User: My target is a diguanylate cyclase from Burkholderiaceae. The site spans several helices and the neighbouring strands and loops.

Target: MNRAHFFKLADKEVERSKRSGKPLSFVMIDADHFKRVNDTAGHQAGDKVLTQIVLEARRSLRSIDVIARLGGEEFCLMLPATAADGAMLIAERIRATIEALRIETEAGQLAGTVSLGCASLTNEIASVQELLAVADKALYTAKETGRNRVEG

Starting minibinder, 93 residues: QPGERPMTDEDVDELLDKIESLFPEEVIGAESKEARREARRAFRAYAAERPIGREAYQILRRLRFQAAFAPPEQQNALLREAYEQLARLARGQ

Backbone model:
Amino acid sequence: MNRAHFFKLADKEVERSKRSGKPLSFVMIDADHFKRVNDTAGHQAGDKVLTQIVLEARRSLRSIDVIARLGGEEFCLMLPATAADGAMLIAERIRATIEALRIETEAGQLAGTVSLGCASLTNEIASVQELLAVADKALYTAKETGRNRVEG
Amino acid sequence: QPGERPMTDEDVDELLDKIESLFPEEVIGAESKEARREARRAFRAYAAERPIGREAYQILRRLRFQAAFAPPEQQNALLREAYEQLARLARGQ
Repeated sequence: MNRAHFFKLADKEVERSKRSGKPLSFVMIDADHFKRVNDTAGHQAGDKVLTQIVLEARRSLRSIDVIARLGGEEFCLMLPATAADGAMLIAERIRATIEALRIETEAGQLAGTVSLGCASLTNEIASVQELLAVADKALYTAKETGRNRVEG
Repeated sequence: QPGERPMTDEDVDELLDKIESLFPEEVIGAESKEARREARRAFRAYAAERPIGREAYQILRRLRFQAAFAPPEQQNALLREAYEQLARLARGQ
């Protein structure tokens, strides 16, 4: 799902959640040291790493959950009907699954990690832009404090 | 506090790559490439000991929305302007 399509869908889901009173969460995901993967193993290996991140993330998601690529190695999850503690649990499951993953590539078997930042709808955090800002701030903290971790 | 350490060269390169990845390859012209090089030089020259990473990432965060809805004819300028904003941030302007 491209970025513009994701933002339009997310706007609708935020409005739906506000009307229904149900929780909504976003999770930002970033592949740790992705430039190093491309530099040492080649871009085809890097593309396989990104593909595996998406596949493993989807195994932890429901059919109503959305994953979108926002940039080169950045992804965002939108989790309808999911409160902050549920989002943290889903994010930690994804982190742990990817940490354990071994990816077969033409350059051999690769391993890697992701950093994740969570945000949830509240009275103060009530738009797509605000949700992404909070999740992005949490992601930045995860990266600065050691990577391979969830912040929320 | 998170974001209080200076950005490393790797951190700067990662941020610049993230910004560029928001745009199609055909948008990336000579002016944008020069603006990118200047931003990188400015960070190395003026920001090596300044903890401005959070402010730098705010530029990326806002750009994600701007780029998603910008018409094609504005995208080259938007990319160039983002690099210029980063250069100004690095110089303390």

How does the candidate p.Tyr57Val fare?

Reply: Every structure and effect on binding here is predicted by computation, not measured. Each candidate is compared with the parent, the best design so far.

Binder Tyr57, in helix 3, rests against target Tyr140. The edit ranks far lower, and no reliable pose emerges. Valine is probably too short to replace the aromatic contact.

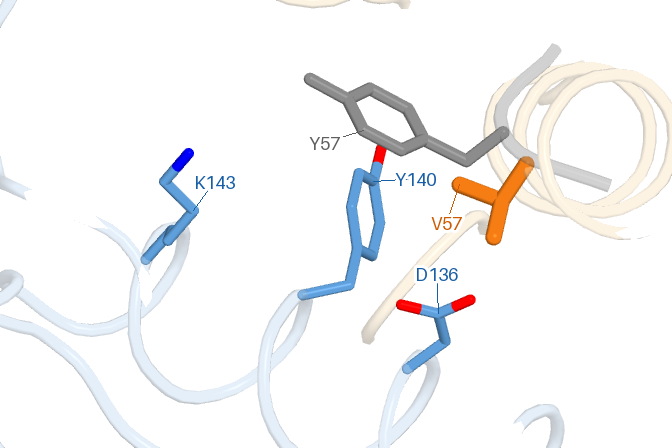
The p.Tyr57Val edit, old side chain gray and new orange, with target Asp136, Tyr140 and Lys143 in blue. Dashes in these pictures mark polar contacts in a single prediction; the text follows the consensus of the predictions, so the two can differ.

User: What about p.Leu60Trp + p.Arg61Leu?

Reply: In helix 3, Leu60 grazes target Glu74, and Arg61 lies against target Ala133. Predicted affinity is much lower. The binder cannot be placed with confidence; tryptophan may crowd the interface, but neither edit is isolated.

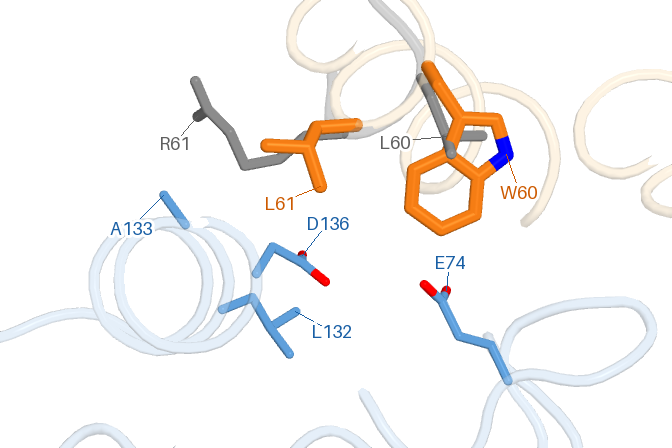
Edits p.Leu60Trp + p.Arg61Leu with target Glu74, Leu132, Ala133 and Asp136.

User: And p.Arg54Tyr + p.Phe65Arg?

Reply: On the same helix, Arg54 touches target Tyr140 and hydrogen-bonds to Thr141, while Phe65 nestles among target Phe7, Val128, Gln129 and Leu132. This candidate ranks higher and becomes the parent.

Tyr54 lies against target Lys137 and Tyr140, and Arg65 retains target Phe7 while forming a salt bridge with target Asp11. Binder Phe69 also reaches target Lys8, though the binder's own Asp11 loses its bridge to target Arg147. The aromatic packing, the new charge pair or both could explain the gain.

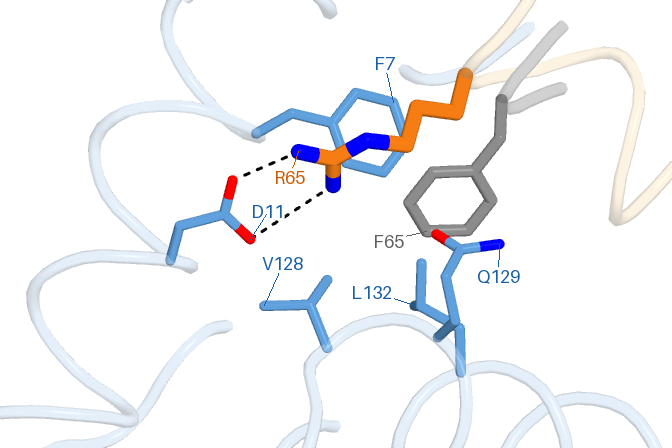
The p.Phe65Arg edit with target Phe7, Asp11, Val128, Gln129 and Leu132.

User: What does p.Arg61Thr do?

Reply: The parent's Arg61 contacts target Ala133 and Asp136. Threonine gives a far better predicted binder and is carried forward. It fits against target Leu132 and Ala133, hydrogen-bonds to Asp136 and makes a backbone hydrogen bond with Gln129. Binder Tyr54 gains a hydrogen bond to target Thr141, and binder Arg64 reaches target Phe7. A small polar residue probably lets the helix seat more snugly.

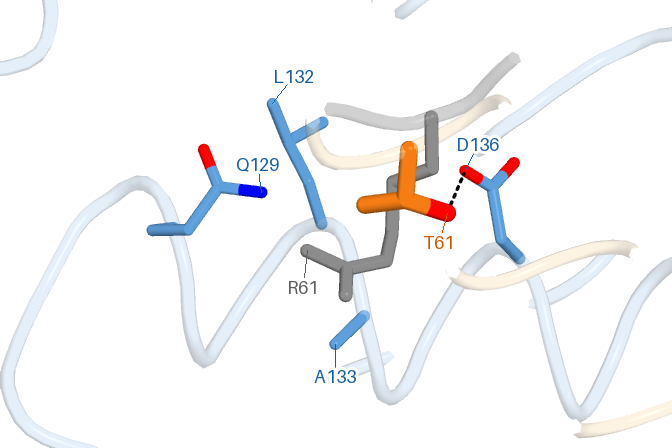
The p.Arg61Thr edit with target Gln129, Leu132, Ala133 and Asp136.

User: How about p.Glu10Lys + p.Leu22Phe?

Reply: In helix 1, Glu10 brushes target His33, and Leu22 meets target Arg3 through packing and a backbone hydrogen bond. The pair is far inferior by the score. Lys10 sits near target Arg147, while Phe22 keeps the backbone bond but shifts its packing to target Leu70 and Gly71. Binder Lys18 loses its salt bridge to target Glu73. Charge repulsion or added bulk could be responsible.

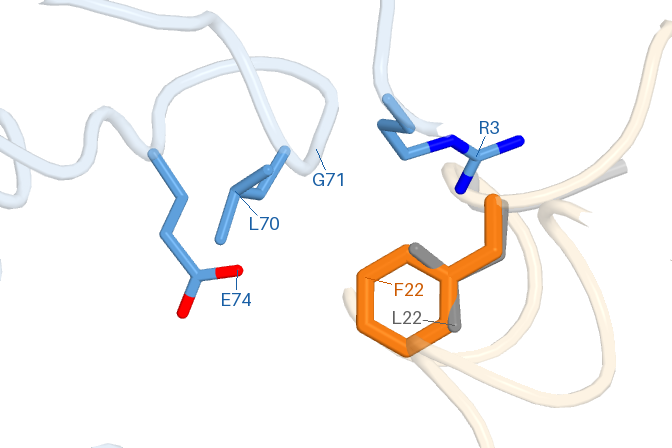
The p.Leu22Phe edit with target Arg3, Leu70, Gly71 and Glu74.

User: What happens with p.Gly3Arg + p.Thr61Phe?

Reply: Gly3, in the binder's opening loop, makes a backbone hydrogen bond with target Glu144; Thr61 engages target Gln129, Leu132, Ala133 and Asp136. The candidate underperforms in silico. Binder Arg3 finds no stable partner, and Phe61 merely leans on target Asp136. Lost hydrogen bonds at either position may account for it.

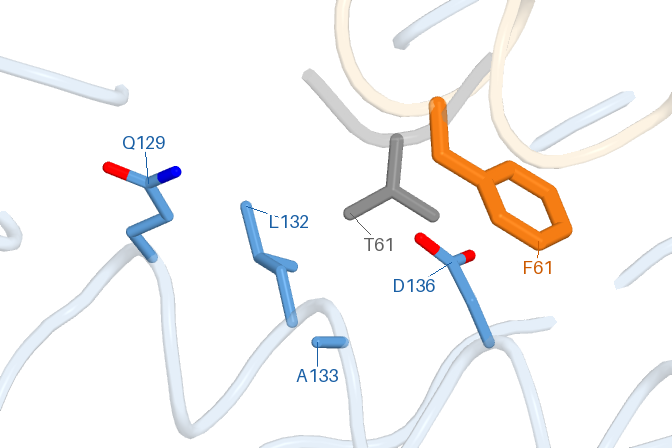
The p.Thr61Phe edit with target Gln129, Leu132, Ala133 and Asp136.

User: And p.Arg64Gln + p.Ala68Met?

Reply: In helix 3, Arg64 touches target Phe7 and forms salt bridges with Glu74 and Asp136; Ala68 sits against target Arg3 and Phe7. Predicted affinity is far lower, with no trustworthy pose. Neutral glutamine cannot form those bridges, and methionine may not fit where alanine does.

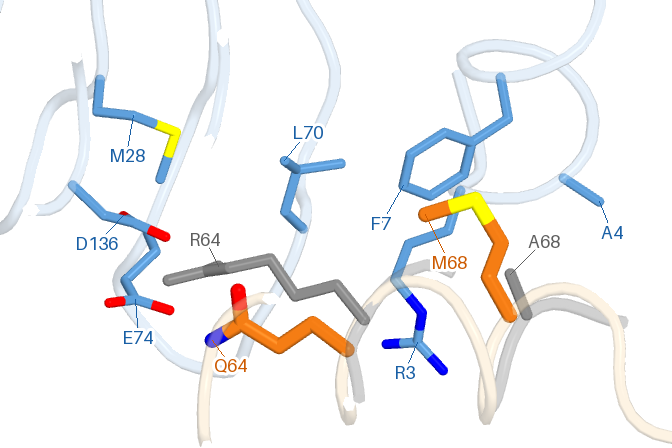
Edits p.Arg64Gln + p.Ala68Met laid onto the parent's pose, with target Arg3, Phe7, Glu74 and Asp136.

User: What about p.Glu14Arg?

Reply: Glu14, in helix 1, pairs with target Lys143 and Arg147, although acidic Asp30 and Glu73 are also close. Reversing its charge makes a poorer predicted binder. Both salt bridges go, and Arg14 lies near target Arg147, suggesting that the basic neighbours matter more here than the acidic ones.

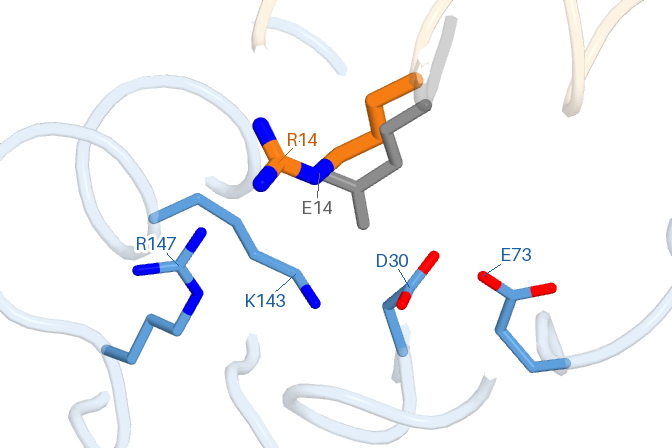
The p.Glu14Arg edit with target Asp30, Glu73, Lys143 and Arg147.

User: How does the reversion p.Tyr54Arg fare?

Reply: Binder Tyr54 contacts target Lys137 and Tyr140 and hydrogen-bonds to Thr141. The reversion ranks much lower. Arginine keeps the Tyr140 and Thr141 contacts but loses Lys137. This isolates a benefit of tyrosine in the parent, perhaps because a ring suits that lysine better than another positive charge does.

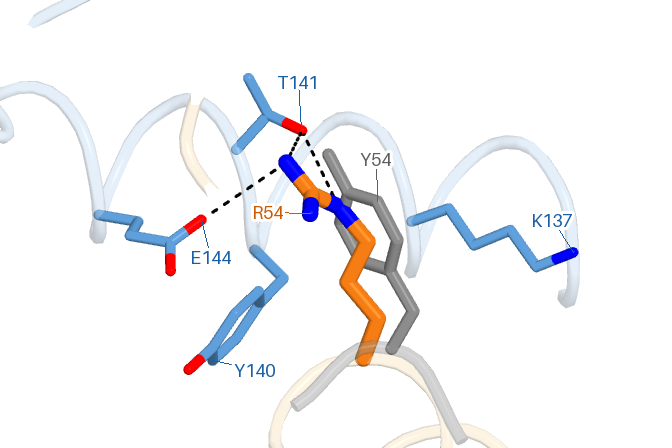
The p.Tyr54Arg edit with target Lys137, Tyr140, Thr141 and Glu144.

User: And p.Phe69His?

Reply: Phe69, in helix 3, covers target Ala4, Phe7 and Lys8. With histidine, predicted affinity is lower. Only the Ala4 contact survives, so the smaller, more polar ring seems to cover this patch less well.

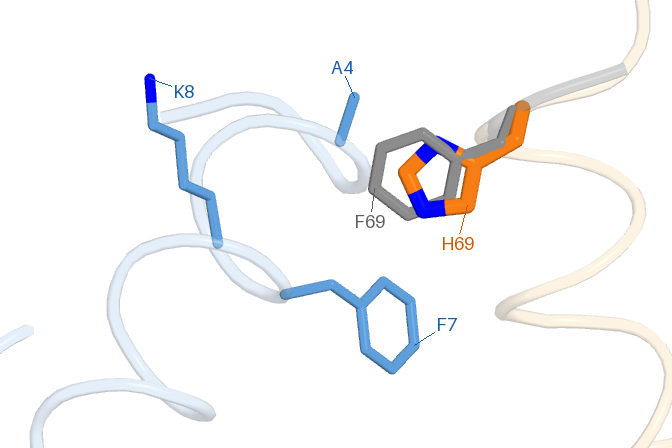
The p.Phe69His edit with target Ala4, Phe7 and Lys8.

User: What does the reversion p.Arg65Phe do?

Reply: Binder Arg65 touches target Phe7 and pairs with target Asp11. Phenylalanine is inferior by the score. It regains target Val128, Gln129 and Leu132 but gives up the salt bridge, and binder Thr61 loses its bond to Gln129. Those polar interactions apparently outweigh broader packing.

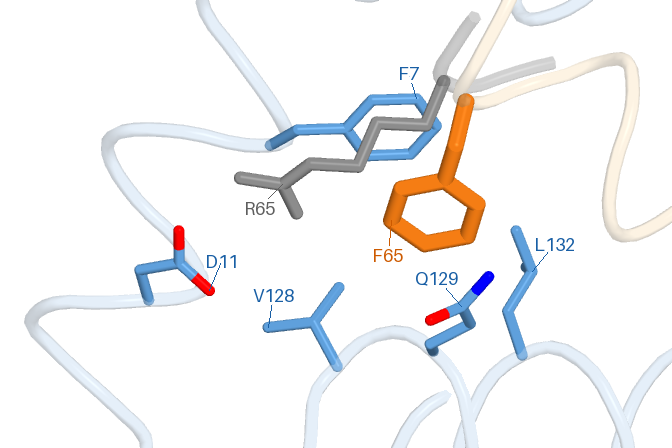
The p.Arg65Phe edit with target Phe7, Asp11, Val128, Gln129 and Leu132.

User: How about p.Glu10Met?

Reply: Binder Glu10 only skims target His33. This candidate underperforms heavily in silico. Met10 makes no lasting contact, and binder Pro2, Gly3 and Tyr54 lose interactions with target Thr141, Glu144 and Tyr140, respectively. Glutamate's own contacts do not explain so large a drop.

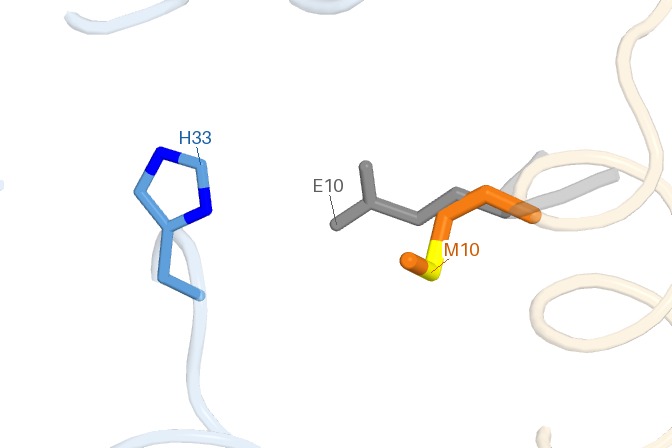
The p.Glu10Met edit with target His33.

User: And p.Arg5Tyr + p.Gln58Ser?

Reply: Arg5, in the opening loop, holds target Glu144 by a salt bridge, packing and a hydrogen bond to its backbone. Gln58, in helix 3, scarcely reaches target Ala133. The pair ranks lower. Tyr5 makes only a backbone hydrogen bond with Glu144, and Ser58 has no steady partner. The lost salt bridge is a plausible cause, though either edit could contribute.

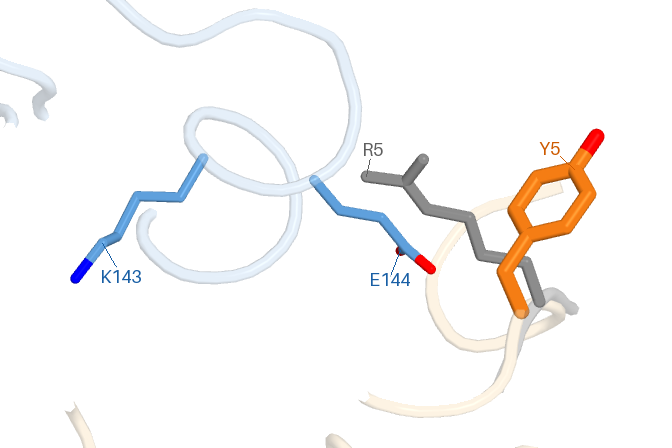
The p.Arg5Tyr edit with target Lys143 and Glu144.

User: What happens with p.Gln58Arg + p.Arg64His?

Reply: Binder Gln58 grazes target Ala133, while Arg64 bridges target Glu74 and Asp136 and touches Phe7. The result is a much poorer predicted binder. Arg58 engages nothing consistently. His64 meets target Phe7 and Leu70 and hydrogen-bonds to Glu74, but forms neither salt bridge. Histidine probably lacks the reach and charge, although its effect is not isolated.

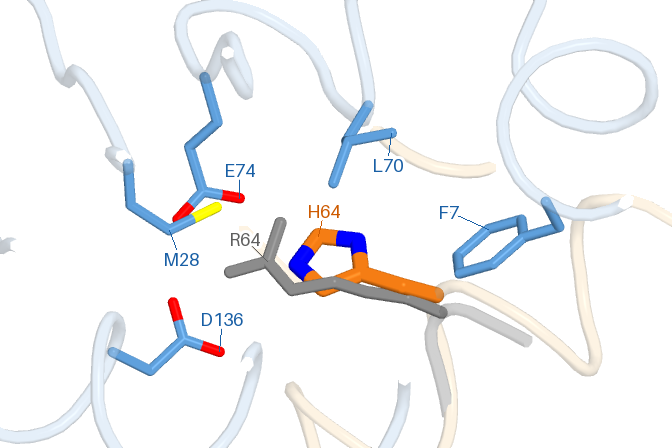
The p.Arg64His edit with target Phe7, Leu70, Glu74 and Asp136.

User: What about p.Gly53Lys + p.Tyr54His?

Reply: In helix 3, Gly53 lightly touches target Tyr140, and Tyr54 engages target Lys137, Tyr140 and Thr141. This candidate ranks far lower. Lys53 lies on Tyr140 and pairs with target Glu144, but His54 has no stable contact, and binder Gly3 loses its bond to Glu144. The new bridge seemingly cannot offset those losses.

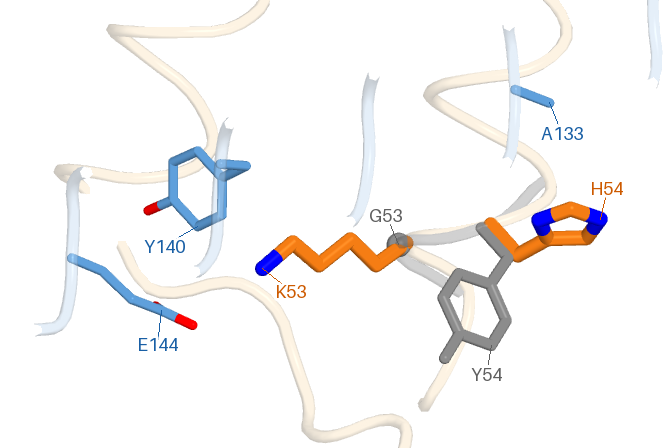
Edits p.Gly53Lys + p.Tyr54His, the parent laid onto the new pose, with target Ala133, Tyr140 and Glu144.

User: And p.Gly3Gln?

Reply: Binder Gly3 has its backbone hydrogen bond with target Glu144. Predicted affinity is lower with glutamine. That bond disappears, and binder Tyr54 loses target Tyr140 and Thr141. Arginine here also lost the bond, so the loop may need glycine's flexibility.

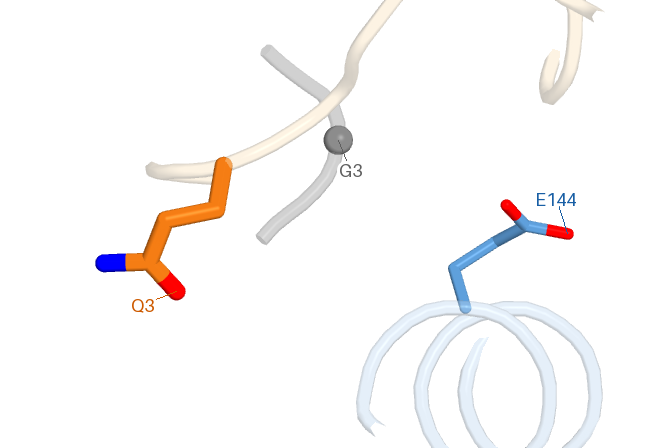
The p.Gly3Gln edit with target Glu144.

User: Which design is best overall?

Reply: The one carrying p.Arg54Tyr + p.Arg61Thr + p.Phe65Arg, which ranks far higher than the start and has a confidently predicted interface.

Its sequence: QPGERPMTDEDVDELLDKIESLFPEEVIGAESKEARREARRAFRAYAAERPIGYEAYQILTRLRRQAAFAPPEQQNALLREAYEQLARLARGQ

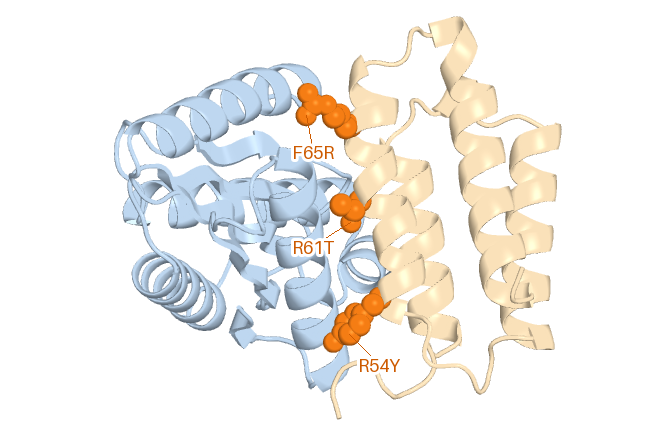
The final complex, target pale blue and binder pale orange, with side chains that differ from the start as orange spheres.

User: What does this target want from a binder?

Reply: Along binder helix 3, the predictions favor tyrosines at 54 and 57 against target Tyr140, a small polar threonine at 61 beside target Asp136, arginine at 65 for target Asp11, and phenylalanine at 69 over target Phe7. They also appear to favor arginine at 64 for target Glu74 and Asp136, though that evidence comes from paired edits.

Elsewhere, they favor an acidic residue at 14 facing target Lys143 and Arg147, with binder Gly3 and probably Arg5 holding target Glu144. Binder Lys18, never edited, bridges target Asp30, Glu73 and Glu74 in the model. The predictions argue against large side chains at 61, histidine in place of the packing aromatics, reversing the charge at 14, and replacing binder Glu10, however slight its contact looks.